Replacement trials on a nanobody modelled against a bacterial helix-turn-helix domain

The surface covered by the binder is a mixed patch on a small bacterial helix-turn-helix domain-containing protein, the target of this study. Its centre is greasy, formed by a valine, an isoleucine and two tryptophans. Around that centre lie acidic side chains, a few basic ones, and a loop whose exposed backbone can form hydrogen bonds. Domains of this family commonly bind DNA. The binder is a nanobody, a single antibody domain that reaches its target mainly through three loops, CDR1, CDR2 and CDR3. All structures here are computed models, and every change in binding was judged by a structure prediction model, not at the bench. Residues are numbered sequentially along each chain, not by an antibody scheme.

Target sequence: MEVTLLDINMSNINDVERWISLEEIAKHVGCSKDTIRAWIKKGTIPYHKVGRMYKFKISEVDAWIESGQSADADK
Starting nanobody sequence: DVQLVESGGGVVQPGGSLRLSCVASGYSSSFIGIGWYRQAPGKEREKVAHILVSGAKNYADSAKGRFTISRDESKNTVYLQMNSLRPEDTAAYYCRAFDGRDGKVYWGQGTLVTVSS

In silico complex, binder last:
């Protein structure tokens, strides 16, 4: 049952990625919520702000993990 | 300091299997992902797979269905099981660790995989 309000009018939801909570992204990564908050403050983890809440796309966080800079370039 | 040591590469015939190992040491709790990348001669280095601290896995399209990434937390080791190997899988395979605190990555020295008859 994957009906959405917008509905792209499609049962096929392949092109729509759910925005998840800070708690959910912490579980996806395997770290604490406070760690995610620290990374938000540093501006390192990609996030979206909706009102007072932080929201995340798993695809963006995974891409961030894949895009990291080599440590030898900065050290 | 962070060290990543790969092993398990070698020469194998098409259709064969190899299991790569990456032993990680000297890392902190901010290391949230370890993965495998590969670089074939004349090509850019590309992702094969990664696994997060949570156990969440992500595979490149070229690896899905043939390769499996896994982690043994007790040994600080990440594995890549490679089945149904093809000549185009020939490459140097590198272990890569990602530090979520600052977005920096660390690389191992690589292990060579050659798939040929």
């Amino acid at each position: 049952m994957e009906v959405t309000l917008l509905d792209i009018n499609m049962s096929n939801i392949n092109d729509v990625e759910r925005w998840i909570s800070l708690e959910e992204i912490a579980k996806h990564v395997g770290c604490s919520k406070d760690t995610i908050r620290a990374w938000i403050k540093k501006g390192t983890i990609p996030y979206h702000k909706v009102g007072r809440m932080y929201k995340f796309k798993i695809s963006e966080v995974d891409a961030w993990i894949e895009s990291g800079q080599s440590a030898d370039a900065d050290k | 300091d962070v060290q990543l040591v790969e092993s398990g590469g070698g020469v194998v015939q098409p259709g064969g299997s190899l299991r790569l190992s990456c032993v990680a040491s000297g890392y902190s709790s901010s290391f949230i992902g370890i993965g495998w990348y590969r670089q074939a001669p004349g090509k850019e280095r590309e992702k094969v797979a990664h696994i997060l601290v949570s156990g969440a896995k992500n595979y490149a399209d070229s690896a899905k269905g043939r390769f499996t990434i896994s982690r043994d937390e007790s040994k600080n080791t990440v594995y890549l099981q490679m089945n149904s190997l093809r000549p185009e899988d020939t490459a140097a395979y590198y272990c890569r660790a990602f530090d979520g605190r600052d977005g920096k990555v660390y690389w191992g020295q690589g292990t060579l995989v050659t798939v040929s008859s």

In the starting model, I32 of CDR1 sat in the greasy centre, against target V29, W39, W64 and I65. In CDR2, L52 lay against target H28 and I65, while V53 and S54 paired with the backbone of target V29. K47, a framework residue, formed a salt bridge with target E66, which H50 also touched, and N58 was hydrogen-bonded to target D62. In CDR3, R96 reached the backbone of target I65 and E66, F98 covered target W64, I65 and G68, and the stretch from G103 to Y106 ran along target residues G68 to A71. Each trial below was compared with the best design up to that point, called the parent.

Trial 1 combined two neighbouring CDR2 replacements, V to I at position 53 and S to G at position 54. Predicted binding was far weaker, and the parent was kept. In the parent, both residues paired through their backbones with target V29, and the S54 side chain also hydrogen-bonded to the backbone of target H28. The variant gave no reliable placement, so its contacts cannot be read. Glycine has no side chain to make the H28 bond, which may have contributed, but the two replacements cannot be separated.

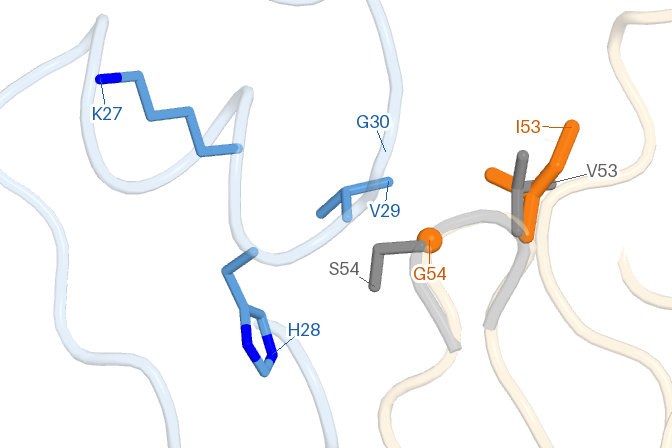
S54G and V53I in CDR2, with the old side chains in gray, the new ones in orange and target residues K27, H28, V29 and G30 in blue. The close-ups each come from a single predicted structure, whose polar contacts are dashed; the description keeps to bonds found in a majority of the models.

Trial 2 made a single replacement in CDR3, V to T at position 105. Predicted affinity was lower, so the parent stayed in place. V105 had rested against target G68, Q69 and S70 while its backbone paired with Q69 and A71. T105 kept the backbone pairing and gained a side-chain hydrogen bond to the backbone of G68, but it lost the apolar contact. Elsewhere, binder Y37 and H50 picked up hydrogen bonds to E66. Threonine is close to valine in size but more polar, so the likely cost was the lost greasy contact, which the new hydrogen bonds did not repay.

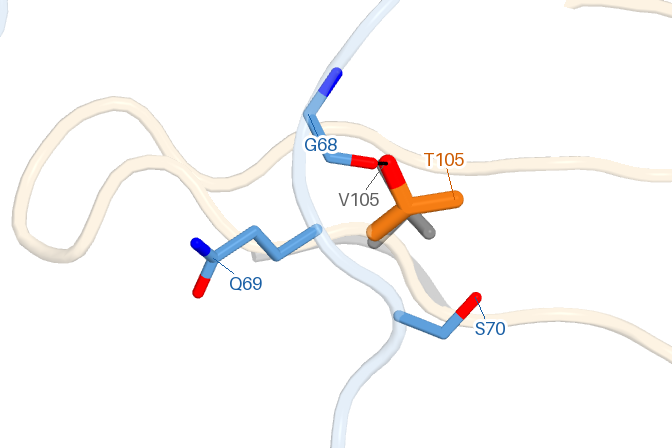
V105T in CDR3, shown with target residues G68, Q69 and S70.

Trial 3 placed P at position 96, at the start of CDR3, instead of R. The result was a much weaker predicted interaction, and the replacement was dropped. R96 had used its long side chain to hydrogen-bond to the backbone of target I65 and E66, and it also lay against the E66 side chain. With P96 the model found no dependable pose. Proline has neither the reach nor the positive charge of arginine, and losing both next to an acidic residue is a probable cause.

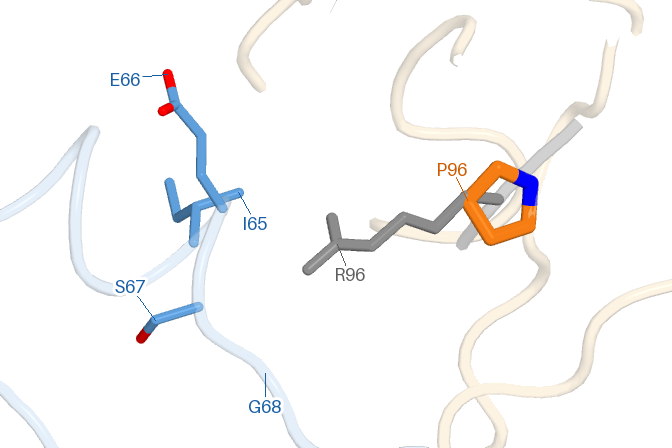
R96P laid onto the earlier design's pose, with target residues I65, E66, S67 and G68.

Trial 4 paired V to R at position 53 in CDR2 with Y to F at position 106 near the end of CDR3. Predicted binding was stronger, and this double variant became the new parent. R53 preserved the backbone pairing with target V29 and the contact with G30, and its side chain added a hydrogen bond to the backbone of G30. Y106 had touched target A71, whereas F106 showed no lasting contact in this model. The extra bond from arginine is a plausible source of the gain, but the replacements were made together and the credit cannot be assigned to either.

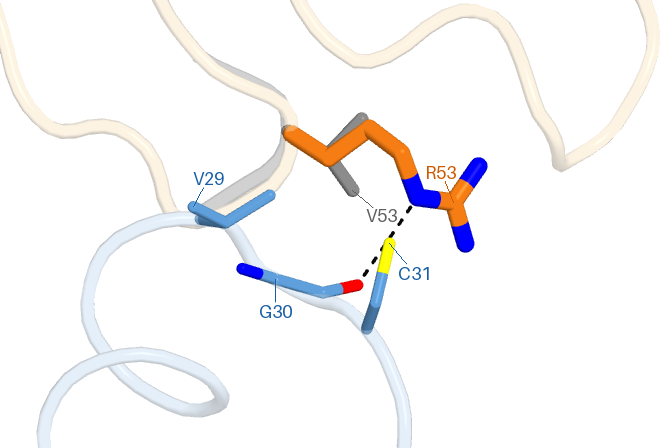
V53R in CDR2, with target residues V29, G30 and C31.

Trial 5 changed L to S at position 52 in CDR2. Predicted affinity fell sharply, and the parent from trial 4 was retained. L52 had filled a space between target H28 and I65. No trustworthy pose emerged for the serine variant. Serine is small and polar, so it probably could not replace the apolar bulk that leucine had supplied there.

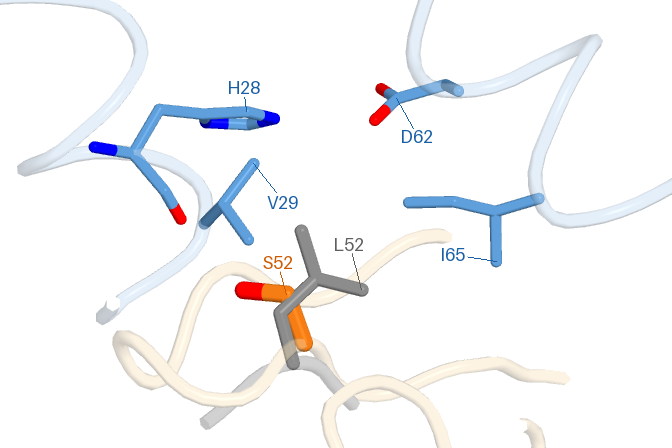
L52S laid onto the earlier design's pose, with target residues H28, V29, D62 and I65.

Trial 6 altered two CDR3 residues, R to S at position 96 and F to E at position 98. Together they made predicted binding far weaker, and neither was carried forward. R96 had held the backbone of target I65 and E66, while F98 had covered W64, I65 and G68. The variant could not be placed with confidence. A short serine in place of a long basic side chain, and a charged glutamate in place of an aromatic ring on a greasy surface, are both unfavourable on general grounds. The trial does not show how much each one cost.

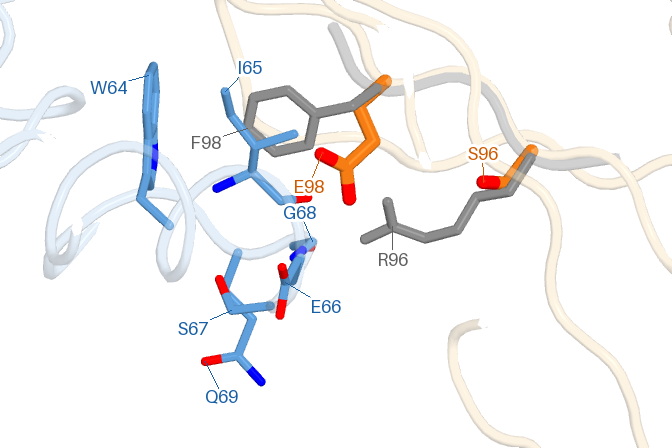
F98E and R96S laid onto the earlier design's pose, with target residues W64, I65, E66, S67, G68 and Q69.

Trial 7 returned to position 96 with a single replacement, R to G. Predicted affinity was again much lower, and the parent did not change. This time the contacts could be read. G96 had no lasting contact with the target, so the links to I65 and E66 were gone. Binder I32 and F98 both lost their contact with target W64, and R53 lost its side-chain bond to the backbone of G30. New hydrogen bonds from H50 to E66 and from the backbone of G100 to W39 did not make up the difference. The missing arginine side chain is the simplest explanation.

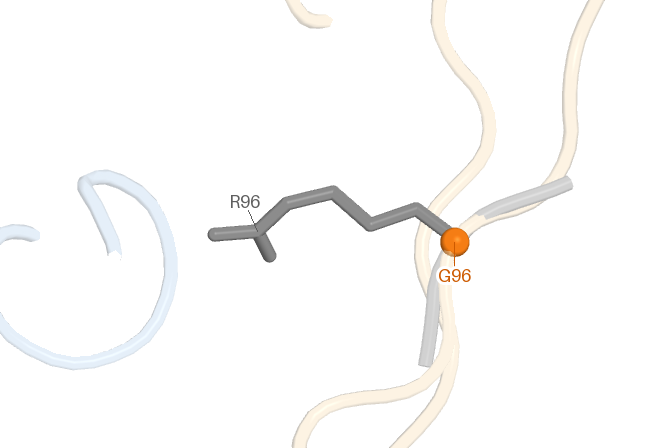
R96G, with the old binder laid onto the new pose and no target residue close enough to be drawn.

Trial 8 gave side chains to two CDR3 glycines, with G to S at position 100 and G to K at position 103. Predicted binding was far weaker, so both glycines stayed. G100 had made only slight contact with target W39, T44 and W64, while the backbone of G103 paired with that of Q69. The variant had no dependable pose. With two replacements and no readable contacts, the cause remains open.

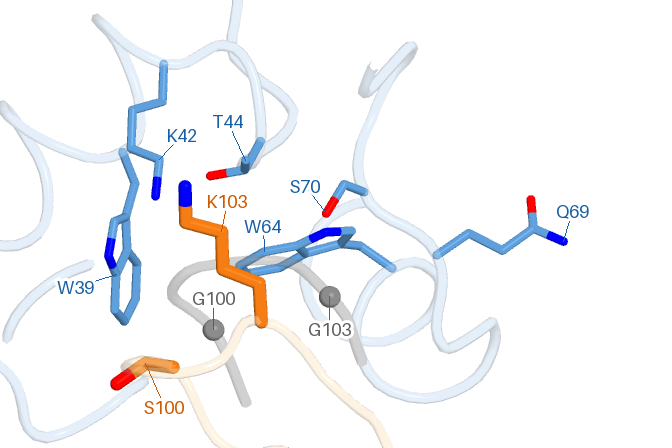
G103K and G100S laid onto the earlier design's pose, with target residues W39, K42, T44, W64, Q69 and S70.

Trial 9 joined S to F at position 29 in CDR1 with R to I at position 53 in CDR2. The outcome was a large drop in predicted affinity, and the parent kept S29 and R53. Position 29 had no lasting target contact before or after. I53 still touched target G30, but both hydrogen bonds made by R53 were gone, the backbone one with V29 and the side-chain one to the backbone of G30. S54 also lost its contact with H28. Small gains appeared at H50, G100 and V105. Isoleucine cannot make a side-chain hydrogen bond, which may explain part of the loss, though a contribution from F29 cannot be excluded.

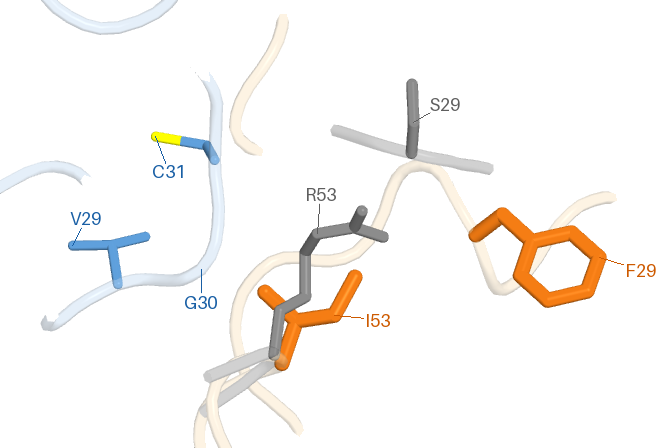
R53I and S29F, with target residues V29, G30 and C31.

Trial 10 reversed a charge in CDR3, with R to D at position 101. Predicted binding was essentially unchanged, and the parent was kept. The backbone of R101 hydrogen-bonded to target K42, and that bond survived. D101 added a hydrogen bond to W39, the backbone of G100 gained another to W39, and V105 moved against Q69. An acidic side chain near a lysine might be expected to help, yet no benefit appeared, which suggests that the side chain here matters little.

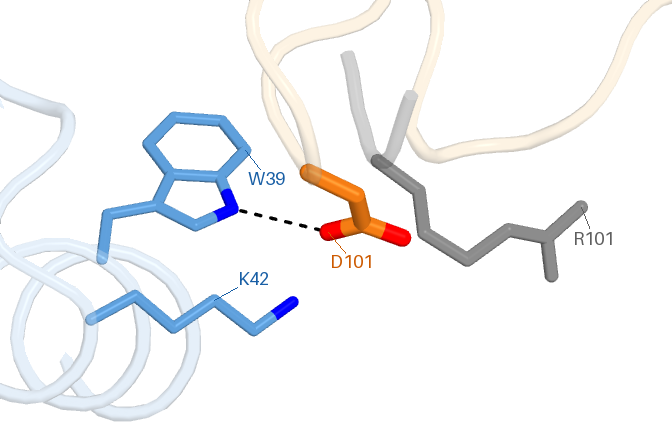
R101D in CDR3, with target residues W39 and K42.

Trial 11 introduced two asparagines in CDR3, D to N at position 102 and G to N at position 103. Predicted affinity was lower, and the parent was not replaced. D102 had no lasting contact, and N102 came only marginally close to target K42. N103 gave up the backbone pairing with Q69 but settled against T44 and W64, with a hydrogen bond to W64. The backbone of G100 also bonded to T44, and R101 moved against W39. These contacts show as much gained as lost, so they do not explain the decline.

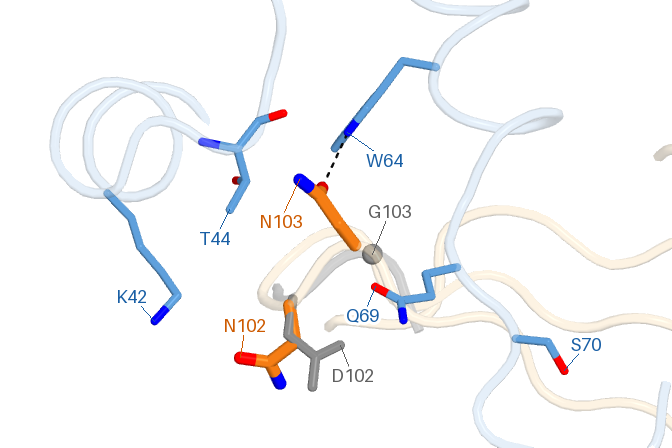
G103N and D102N in CDR3, with target residues K42, T44, W64, Q69 and S70.

Trial 12 tested I to Y at position 32 in CDR1. Predicted binding became much weaker, and I32 was retained. The isoleucine had touched target V29, W39, W64 and I65 at the greasy centre. Y32 kept V29 and W39 and met C31, but it lost W64 and I65. The whole binder shifted, and the backbone pairing between G103 and Q69 disappeared. Tyrosine is larger and carries a polar hydroxyl, so it probably did not fit the space that isoleucine had filled.

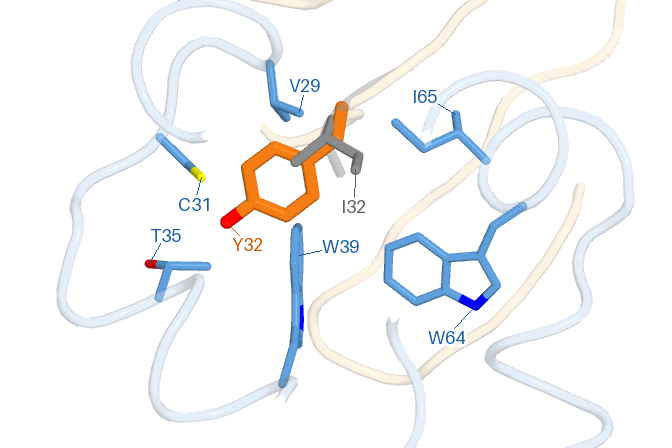
I32Y in CDR1, with target residues V29, C31, T35, W39, W64 and I65.

Trial 13 substituted R for S at position 30 in CDR1. This gave weaker predicted binding, and the replacement was not adopted. S30 had made only glancing contact with target W39, and R30 had no lasting contact at all. Nearby, I32 lost W64 and G103 lost its pairing with Q69, while H50 and the backbone of G100 gained hydrogen bonds to E66 and W39. A bulky charged side chain that finds no partner may have disturbed its neighbours.

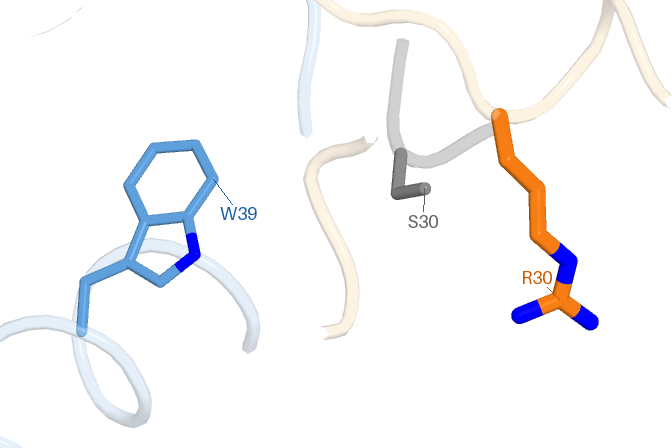
S30R in CDR1, with target residue W39.

Trial 14 changed two CDR2 residues, L to F at position 52 and S to I at position 54. Predicted affinity was far lower, and the parent stood. L52 had lain against target H28 and I65. S54 had touched H28, hydrogen-bonded to its backbone and paired with the backbone of V29. The model did not settle on a pose for the variant. Isoleucine cannot supply the side-chain hydrogen bond of serine, a likely handicap, but the share due to F52 is unknown.

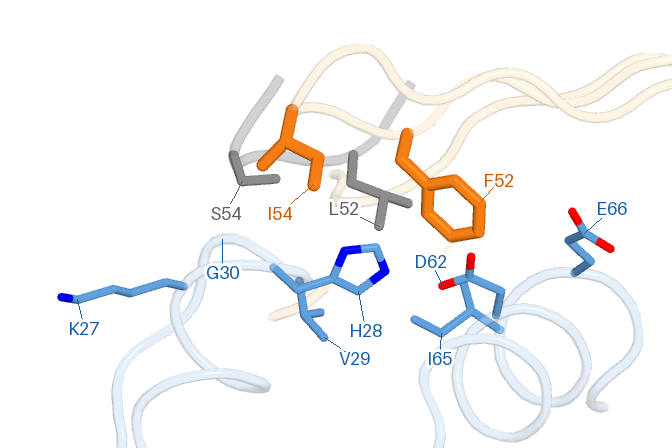
L52F and S54I in CDR2, with target residues K27, H28, V29, G30, D62, I65 and E66.

Trial 15 put Y at position 52 in place of L, as a single replacement. Predicted binding neither rose nor fell noticeably, so the parent was kept. Y52 held on to target H28 and I65, reached V29 and D62 as well, and hydrogen-bonded to D62. N58 and the backbone of G100 also gained bonds, to E66 and W39. Against this, I32 lost W64 and I65, and S54 lost its contact with H28. The polar gains from tyrosine were probably offset by losses in the greasy centre.

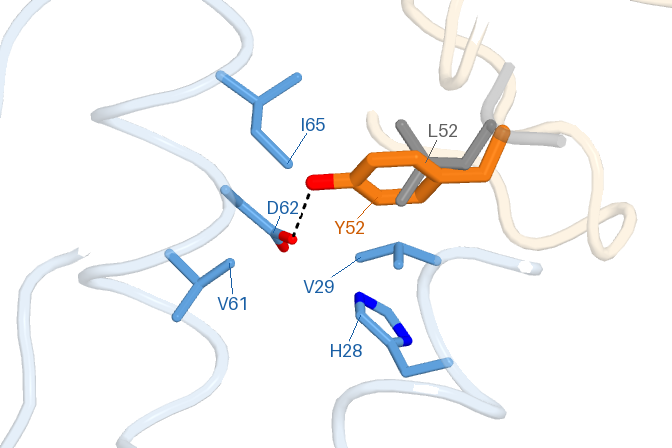
L52Y in CDR2, with target residues H28, V29, V61, D62 and I65.

Trial 16 replaced A with I at position 56 in CDR2. Predicted affinity was higher, and the variant became the new parent, now carrying R53, I56 and F106. A56 had only grazed target H28, whereas I56 lay firmly against it. S54 moved its side-chain contact from H28 to V29. The larger apolar side chain probably covered a part of the H28 surface that alanine was too small to reach.

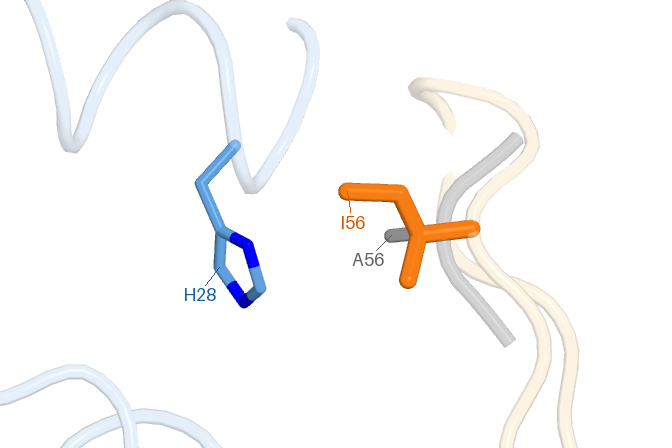
A56I in CDR2, with target residue H28.

Trial 17 set L at position 103 in CDR3, where the parent had G. Predicted binding stayed about level, and the glycine was kept. L103 lost the backbone pairing with target Q69 but lay against W39, T44 and W64. N58 gained hydrogen bonds to D62 and E66, and the backbone of G100 gained one to W39. In exchange, I32 lost W64, F98 lost G68, and R53 lost its side-chain bond to the backbone of G30. Apolar contact gained by leucine seems to have been balanced by these losses.

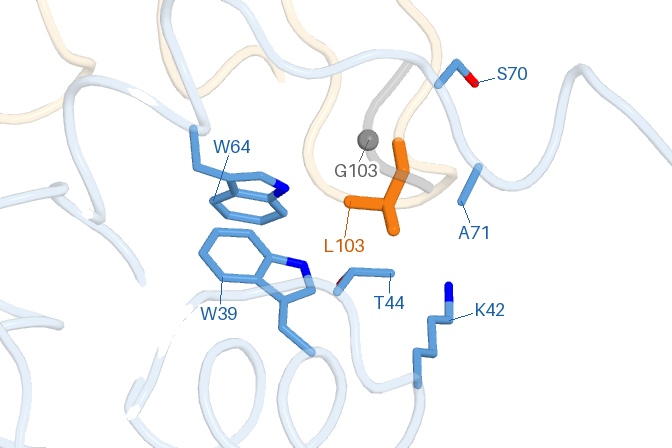
G103L, with the old binder laid onto the new pose and target residues W39, K42, T44, W64, S70 and A71.

The best design overall was therefore the parent from trial 16, which differs from the starting nanobody by V53R, A56I and Y106F. Its predicted binding was far stronger than that of the start, although the model was only moderately confident in the interface.

Final nanobody sequence: DVQLVESGGGVVQPGGSLRLSCVASGYSSSFIGIGWYRQAPGKEREKVAHILRSGIKNYADSAKGRFTISRDESKNTVYLQMNSLRPEDTAAYYCRAFDGRDGKVFWGQGTLVTVSS

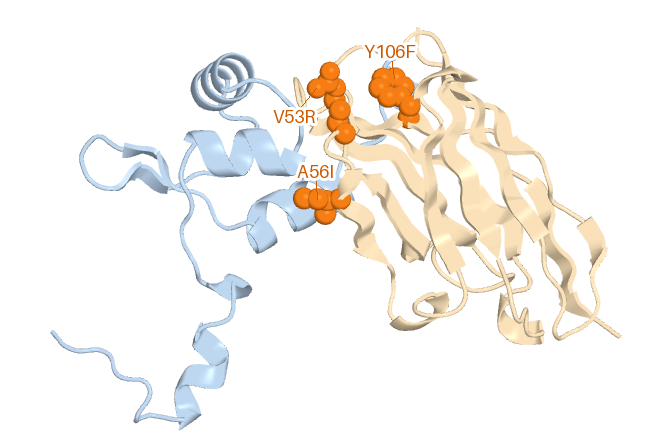
The whole final complex, with the target in pale blue, the binder in pale orange and the side chains that differ from the start as orange spheres.

Taken together, the predictions favor a binder that fills the greasy centre and holds the polar rim around it. Position 96 needs an arginine that reaches the backbone of target I65 and E66, since proline and glycine each cost a great deal on their own. Position 32 favors isoleucine against V29, W39, W64 and I65, and tyrosine was a poor substitute. Position 52 wants a sizeable side chain against H28 and I65. Leucine and tyrosine served about equally, serine did badly, and phenylalanine was tried only alongside a change at position 54. Position 56 gains from an apolar isoleucine over H28, and position 105 prefers valine to the more polar threonine.

Other lessons are less certain. Arginine at position 53 arrived with phenylalanine at 106, so their joint benefit cannot be divided. Serine at position 54 appears worth keeping for its bonds to H28 and V29, but both of its replacements were tested in company. The same caution applies to the aromatic residue at 98. Position 101 tolerated a reversed charge and position 103 tolerated leucine, without benefit in either case, while the asparagine and lysine tried at 103 came with other changes. What the predictions advise against is shortening the arginine at 96, placing a small polar residue at 52, or adding an unpartnered charge at position 30.